# Tuning a minibinder against a recombinase domain

The target is a resolvase/invertase-type recombinase catalytic domain-containing protein from Thermomonosporaceae.

Target sequence: MQAIDMPSDGRRKDADGRPVDSFGRHRYPIAIDTEREYAPAAERARRERVTMQWVVQSLTRAYGAGLVVLGPAPGGPPGRTNRPFAQTRQFWLHRESEHDAAEARAAAVDGVGFGVAVRWLLRAYGEGRLDLQVVVVDRRNALR

Starting binder sequence: MRVATAVVNDDGTVSFHPATAEDVRRARVIDPENPSPYERAILDAVNRYGDTDDELELDLPEER

Predicted structure:
Amino acid sequence: MQAIDMPSDGRRKDADGRPVDSFGRHRYPIAIDTEREYAPAAERARRERVTMQWVVQSLTRAYGAGLVVLGPAPGGPPGRTNRPFAQTRQFWLHRESEHDAAEARAAAVDGVGFGVAVRWLLRAYGEGRLDLQVVVVDRRNALR
Amino acid sequence: MRVATAVVNDDGTVSFHPATAEDVRRARVIDPENPSPYERAILDAVNRYGDTDDELELDLPEER
Repeated sequence: MQAIDMPSDGRRKDADGRPVDSFGRHRYPIAIDTEREYAPAAERARRERVTMQWVVQSLTRAYGAGLVVLGPAPGGPPGRTNRPFAQTRQFWLHRESEHDAAEARAAAVDGVGFGVAVRWLLRAYGEGRLDLQVVVVDRRNALR
Repeated sequence: MRVATAVVNDDGTVSFHPATAEDVRRARVIDPENPSPYERAILDAVNRYGDTDDELELDLPEER
């Protein structure tokens, strides 16, 4: 009927009519298993005082840039045949440097789609196999 | 593996950007369970602005 009650989702659009945020990021839906993939990562993010949005964005960018690798998937194969998804979630990512780069690497190196790569990264983060911490470089003290 | 950086510049402003290998070697890790007020302000700014290609210059309170 009407979709005008979509809060904040349509404030800005790019030239193709896709929603963008004030930083130029696009929304990407990813279906994520709540118990195995999302909840452990979210609990870790809470302890580390960062948001899941920042976690997904940082992991995705690092993966697309080649700074992290997907490990073996001990509980399941890569691909679309994972166990039931509990919830689709939306993340804001820069199209070229985050989404497109990660999607291209996922296909070329790991033989999986973008969503699968993100899910494996989140699972690795939540299980402690990847570290994603805010670090400080204080150039005022670099000479010590 | 650490993949994010907050850089405190010589003039005291803070830039946020993805970690490079150089940044990782020189970085000090914030302890998120016991952050100082200085470190908490950095974490809050990271959460507000995200980890983007943009360098966001902020005047954060300094901790002496």

All the structures and binding changes described here are computed predictions, not measurements.

## Variant 1

With G to R at position 12, P to L at 18 and E to Q at 62, the binder is predicted to hold the target about as tightly as the starting design does. Binder P18 rests against target R61, and the longer leucine also reaches A62 and L67. Neither of the other new side chains finds a steady partner. Backbone hydrogen bonds are gained at the tip of the binder's first strand and lost farther along, possibly an even trade. The starting design stays.

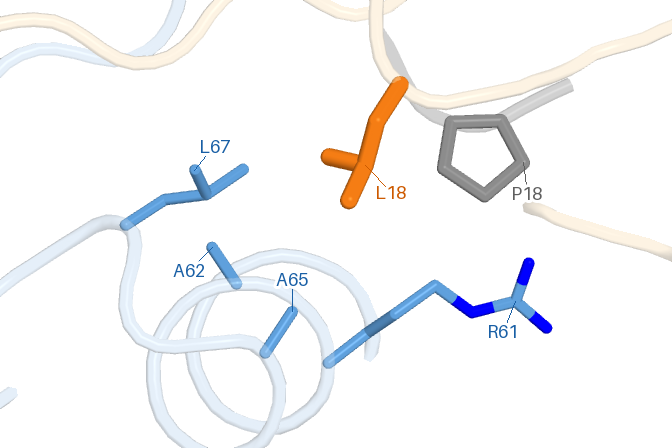
P to L at position 18 near target R61, A62 and L67, with the old side chain gray, the new one orange and target residues blue. Throughout, dashed lines are the polar contacts of just the one model drawn; the text counts only contacts that most of the models share.

## Variant 2

With A to Q at position 4 and A to G at 27, predicted binding is greatly enhanced. In the binder's first strand, A4 only grazes target V135, whereas glutamine packs against it and hydrogen-bonds to Q133. At loop position 27, glycine gives up alanine's packing on V135. The binder shifts, and its M1 gains a backbone bond to target D131. A longer polar side chain and a roomier loop may both help it settle. This becomes the best design so far, with both mutations carried forward.

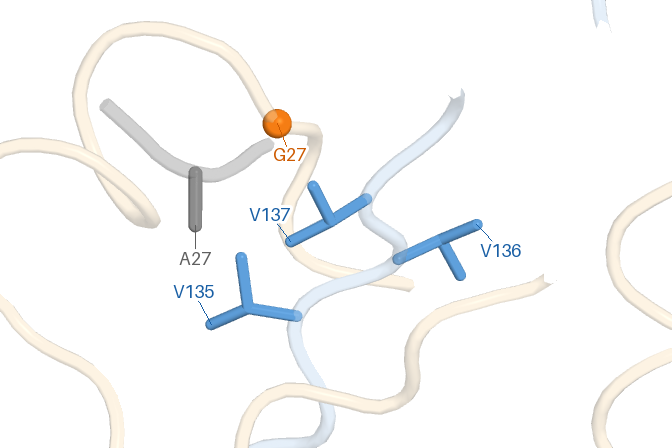
A to G at position 27, beside target V135, V136 and V137.

## Variant 3

With V to I at position 8, the modelled complex seems more tightly bound. Valine in this binder strand hardly reaches target V137, while isoleucine packs against both V137 and R139. It keeps the branched shape that suits a strand, and its extra carbon probably closes a gap. The mutation is kept.

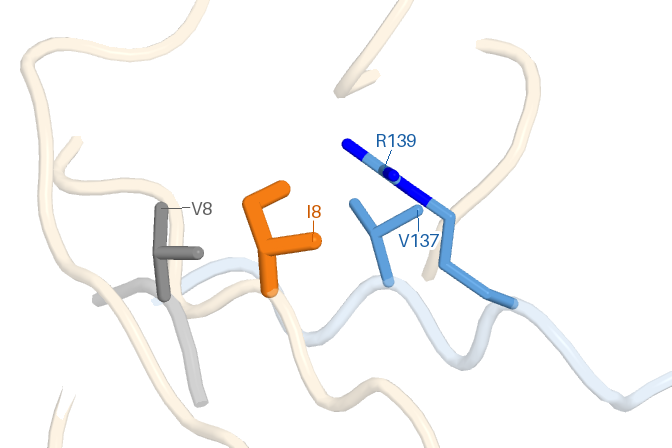
V to I at position 8, with target V137 and R139.

## Variant 4

Next is R to N at position 48, and relative to the best design so far, predicted binding deteriorates. Both side chains only brush target F23, so the contacts don't explain the loss. Asparagine is less comfortable in a helix than arginine and might unsettle the binder's second helix. R48 stays.

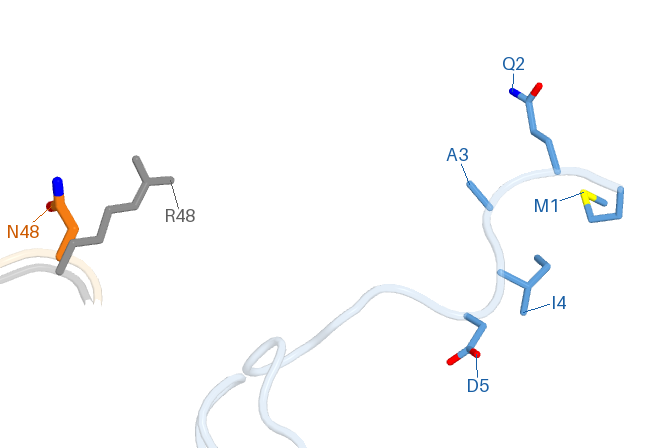
R to N at position 48, shown with target residues M1 through D5.

## Variant 5

The binder takes N to E at position 9 and R to S at 40, and the predicted result is a large impairment. Glutamate keeps the strand's backbone bonds to target V137 and R139, but replaces a hydrogen bond to D138 with a meeting of two negative charges. In the second helix, binder R40 packs against target R49 despite their like charges, and serine loses that contact. Either change could be costly, and neither is kept.

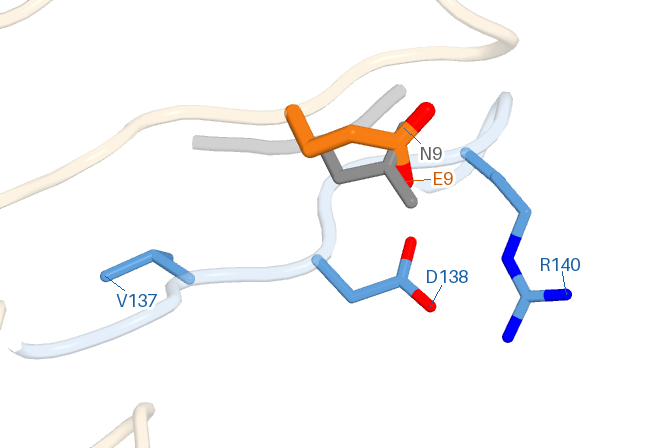
N to E at position 9, near target V137, D138 and R140.

## Variant 6

Given P to K at position 32 and Y to F at 38, the binder is expected to bind much like the best design so far. Lysine preserves proline's loop contacts with target E48 and R49, adding a salt bridge to E48 and a hydrogen bond to the backbone of L132. Phenylalanine still packs on target V136 but loses tyrosine's contact with D138, including a hydrogen bond. Gain and loss may cancel, and the pair is set aside.

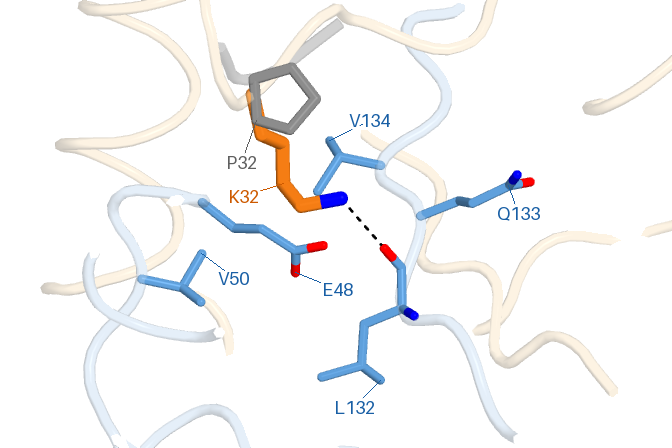
P to K at position 32, with target E48, V50 and L132 through V134.

## Variant 7

With V to A at position 29, binding is presumably reduced in the model. Both residues pack against target Q133 from a binder loop. Alanine may cover less surface or support the loop less well, though the contacts give no clear answer. V29 remains.

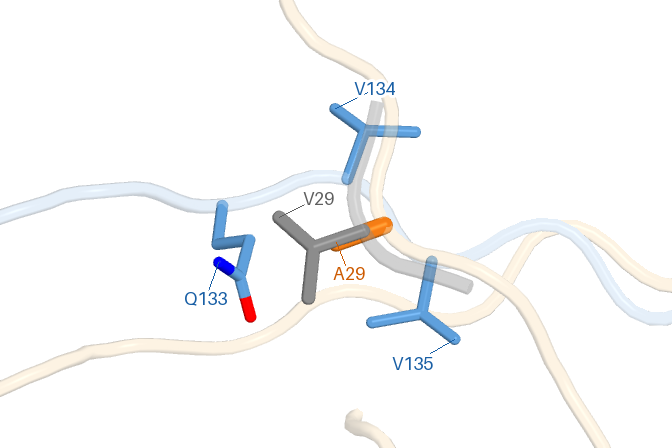
V to A at position 29, beside target Q133, V134 and V135.

## Variant 8

With Y to F at position 38 alone, the predicted complex seems far more loosely bound. The ring still meets target V136, but without a hydroxyl it cannot hydrogen-bond to D138. That polar tip appears valuable in this design, and the comparison suggests that lysine 32 was compensating in variant 6. The binder keeps Y38.

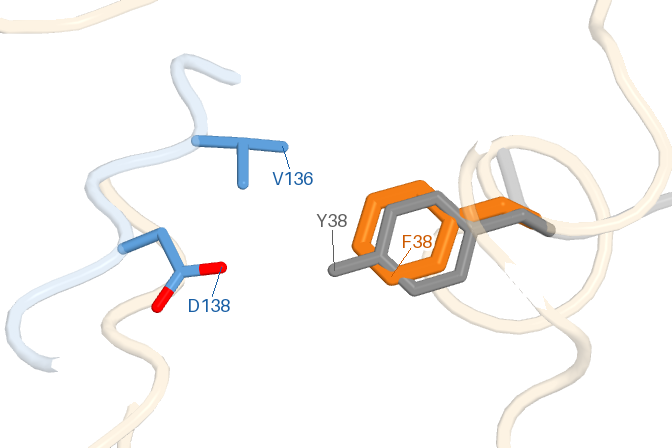
Y to F at position 38, with target V136 and D138.

## Variant 9

For G to A at position 50 with D to N at 51, predicted binding is essentially unchanged. The new methyl group in this binder loop packs against target W54. Meanwhile, binder D51 has a salt bridge to target R25 and hydrogen bonds to Q57 and H94, which neutral asparagine exchanges for contact with R61. The new contacts may offset the old, and neither mutation is adopted.

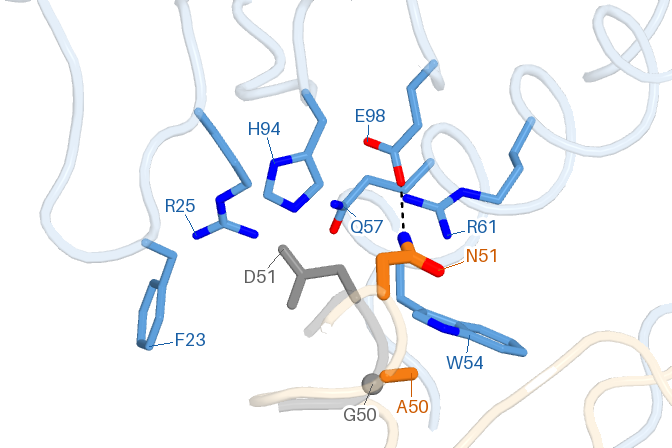
G to A at position 50 and D to N at 51, among target R25, W54, Q57, R61 and H94.

## Variant 10

Changing P to A at position 32 and N to H at 47 brings a severe predicted impairment. The variant cannot be placed reliably on the target, so its contacts are unknown. Binder N47 normally hydrogen-bonds to the backbone of target R49 and T51 while packing on V50 and T51. A histidine ring may not fit that arrangement, and losing proline could loosen the loop beside target E48. Both mutations are dropped.

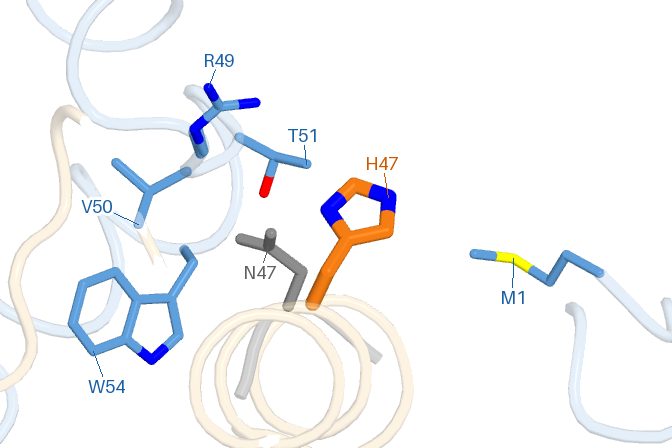
N to H at position 47 near target R49, V50, T51 and W54, with the variant laid onto the earlier design's pose.

## Variant 11

Carrying R to L at position 2, Q to F at 4 and N to F at 47, the binder is predicted to bind far more loosely. Again, no trustworthy pose emerges. Binder R2 packs on target Q133, Q4 hydrogen-bonds to it, and N47 bonds to the target's backbone. Hydrophobic side chains cannot make those hydrogen bonds, a plausible cause that can't be pinned on one position. None is kept.

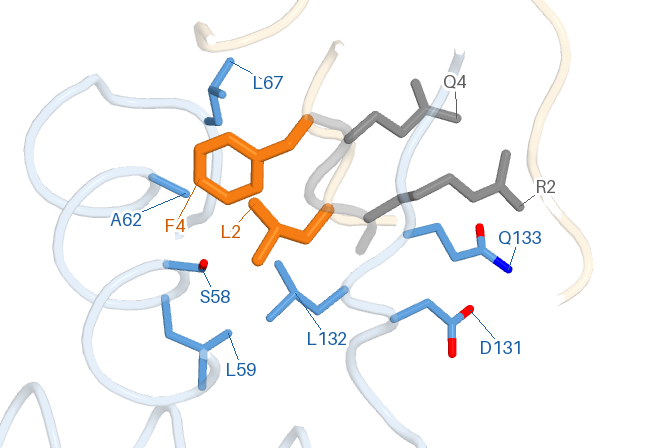
R to L at position 2 and Q to F at 4, with nearby target residues including D131, L132 and Q133.

## Variant 12

With E to D at position 33 and L to N at 43, computed binding is sharply reduced. Binder position 33 makes little contact either way. L43, in the second helix, packs on target R49 and V134, and asparagine trades this for a hydrogen bond to the R49 backbone. That is probably poor payment for hydrophobic packing, though the loop mutation may contribute. The pair is discarded.

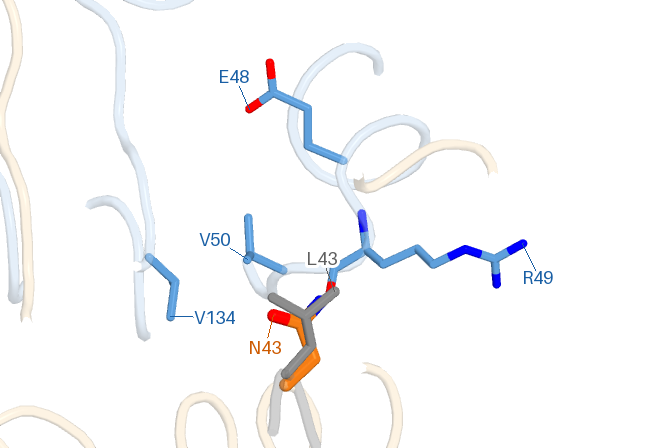
L to N at position 43, with target E48, R49, V50 and V134.

## Variant 13

With E to F at position 33 and R to E at 40, the modelled complex seems much more loosely bound. Locally, both look attractive: phenylalanine packs on target R47, and glutamate turns a like-charge encounter with target R49 into a salt bridge. But the binder shifts, and its M1 loses contact with target V69 and R129. The new contacts may come at the expense of the overall fit, and neither mutation stays.

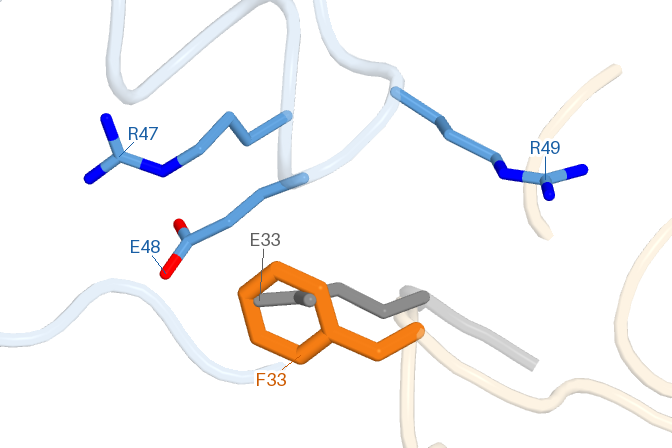
E to F at position 33, near target R47, E48 and R49.

## Variant 14

After T to L at position 5, H to R at 17 and P to K at 32, predicted binding improves. Leucine keeps the strand's backbone bonds to target Q133 and V135 but loses threonine's packing on W54. Arginine lands near target R139, an unpromising charge match. Lysine again reaches the backbone of target L132, and neighboring binder E33 now engages E48 and R49. Variants 6 and 8 make lysine a plausible contributor, although it is not isolated here. All three are carried forward.

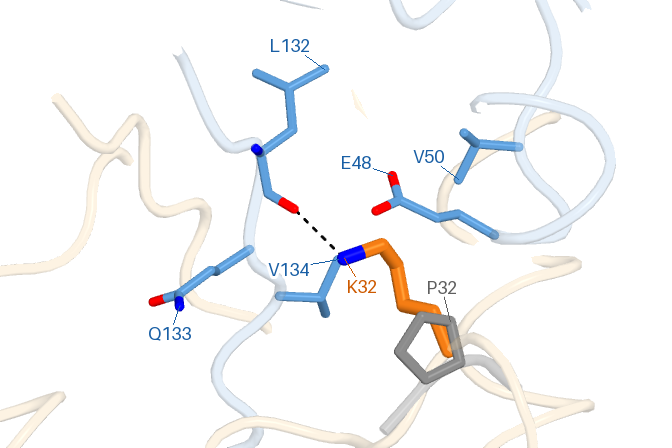
P to K at position 32, beside target E48, V50 and L132 through V134.

## Variant 15

Changing E to M at position 63 has no net effect on predicted binding. Near the binder's end, methionine replaces a like-charge encounter with target D138 with packing. Contacts with target V135, V136 and R140 are lost elsewhere, perhaps cancelling the benefit. E63 stays.

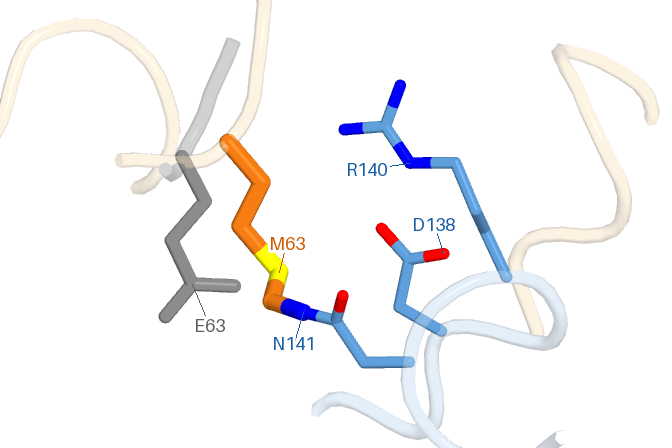
E to M at position 63, with target D138, R140 and N141.

## Variant 16

With L to V at position 5, G to A at 27 and R to E at 48, the binder is predicted to grip far more loosely. Each new side chain gains packing: valine on target W54, alanine on V135 and V136, and glutamate on I4. Yet binder Q4, D23 and R28 lose packing along target V135 to V137. The restored methyl at 27 may crowd that strand, and variant 4 already suggests that position 48 is sensitive. All three are dropped.

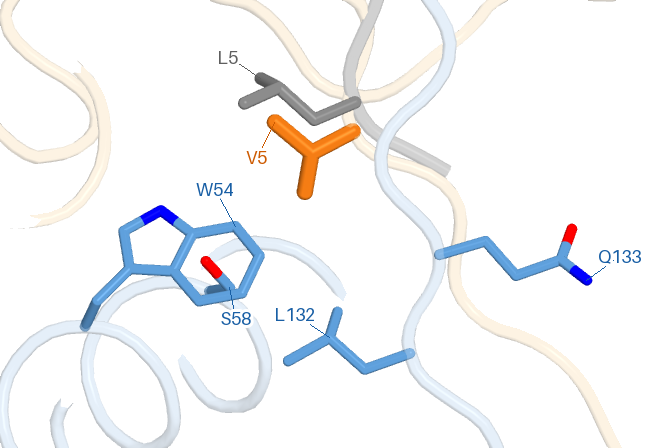
L to V at position 5, near target W54, S58, L132 and Q133.

## Variant 17

With V to T at position 29 and D to W at 51, expected binding is reduced. Threonine still packs on target Q133. Tryptophan spreads over target Q57, S58 and R61 and hydrogen-bonds to S58, but forfeits the salt bridge to R25. Variant 9 tolerates losing that bridge, so the cost may lie in the ring's bulk or in replacing V29. Neither mutation is kept.

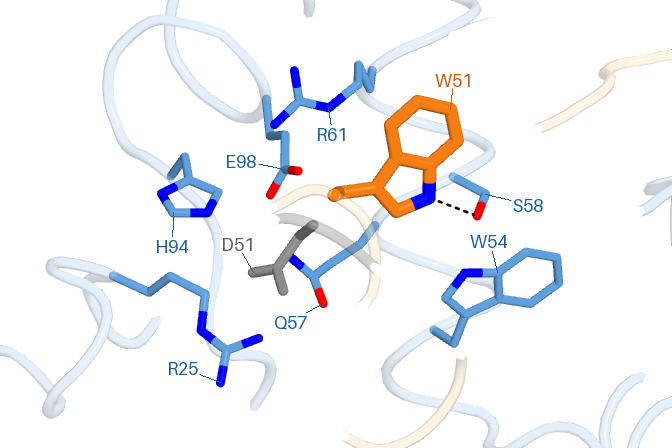
D to W at position 51, among target R25, Q57, S58, R61 and H94.

## Variant 18

With M to L at position 1, R to E at 2 and N to L at 47, the predicted complex seems far more loosely bound. Binder M1 packs on target V68, V69 and L130 and makes backbone bonds to R129 and D131, whereas leucine only packs on D131. Glutamate largely lets go of target Q133, and the strand pairing rearranges. At 47, leucine packs on target V50 and W54 but cannot reproduce asparagine's hydrogen bonds. Two anchors appear weakened at once, and the variant is set aside.

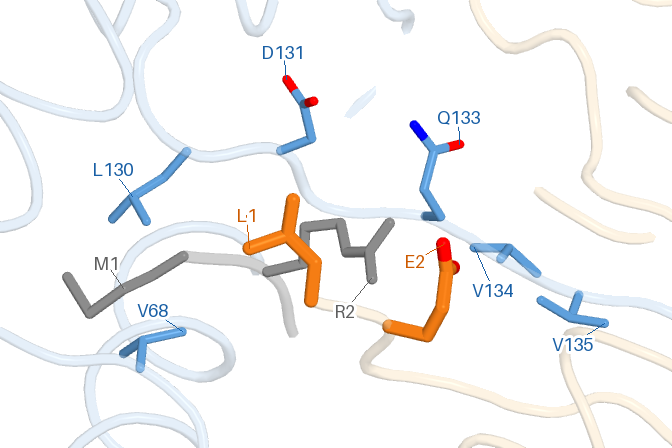
M to L at position 1 and R to E at 2 near target V68, L130, D131 and Q133, with the old binder laid onto the new pose.

## Variant 19

For L to F at position 5 with Y to E at 38, predicted binding deteriorates steeply. Phenylalanine keeps the strand's backbone bonds and presses against target S58, R61 and A62. Glutamate loses tyrosine's packing on target V136 and brings a negative charge near D138. The binder shifts, and either bulk or repulsion could be responsible. Neither mutation is adopted.

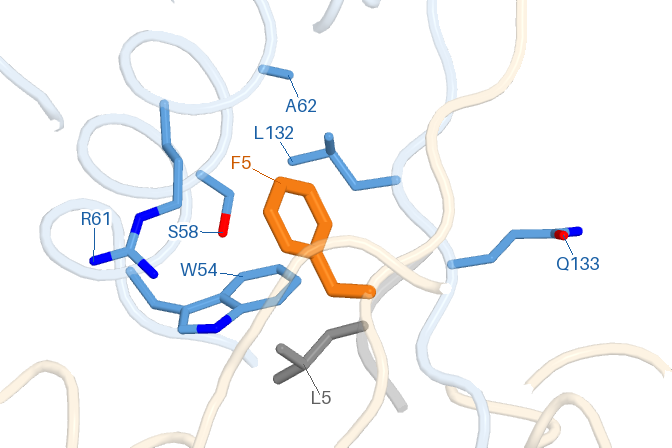
L to F at position 5, with target W54, S58, R61 and A62.

## What the predictions favor

The best design overall is variant 14, predicted to bind far more tightly than the start. It carries Q4, L5, I8, R17, G27 and K32.

Final binder sequence: MRVQLAVINDDGTVSFRPATAEDVRRGRVIDKENPSPYERAILDAVNRYGDTDDELELDLPEER

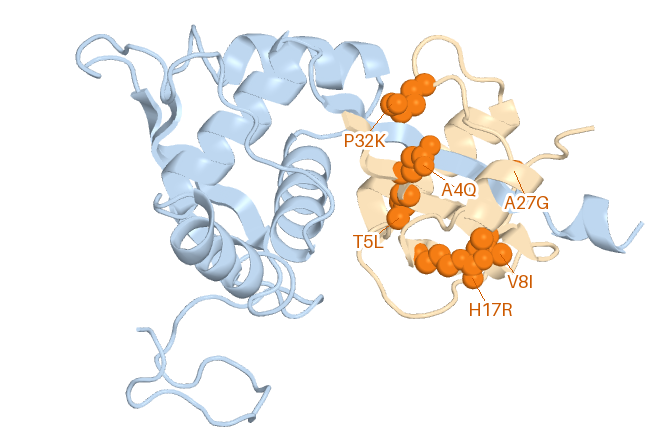
The final complex, with the target pale blue, the binder pale orange and side chains that differ from the start as orange spheres.

The predictions favor a binder that grips the target's stretch from R129 to R139 through backbone hydrogen bonds, using its first strand and loop residues 28 and 30. Along that binder strand, they favor methionine at 1, a polar glutamine at 4 and a branched hydrophobic isoleucine at 8. In the loop, the preferred set is tiny glycine at 27, valine at 29 and a long lysine at 32 reaching toward target E48 and L132.

The binder's second helix supplies hydrophobic packing through I42, L43 and V46, along with tyrosine at 38 against target V136 and a compact asparagine at 47 that bonds to the target's backbone. Every variant replacing N47 or R40 fares far worse in the model, though always alongside other mutations. Among single changes, I8 has the clearest support, while trimming V29, removing the hydroxyl of Y38 and replacing R48 with asparagine each weaken predicted binding.

The predictions argue against adding negative charge near target D138, swapping hydrogen-bonding anchors for hydrophobic bulk, or chasing a new local contact at the expense of the strand pairing.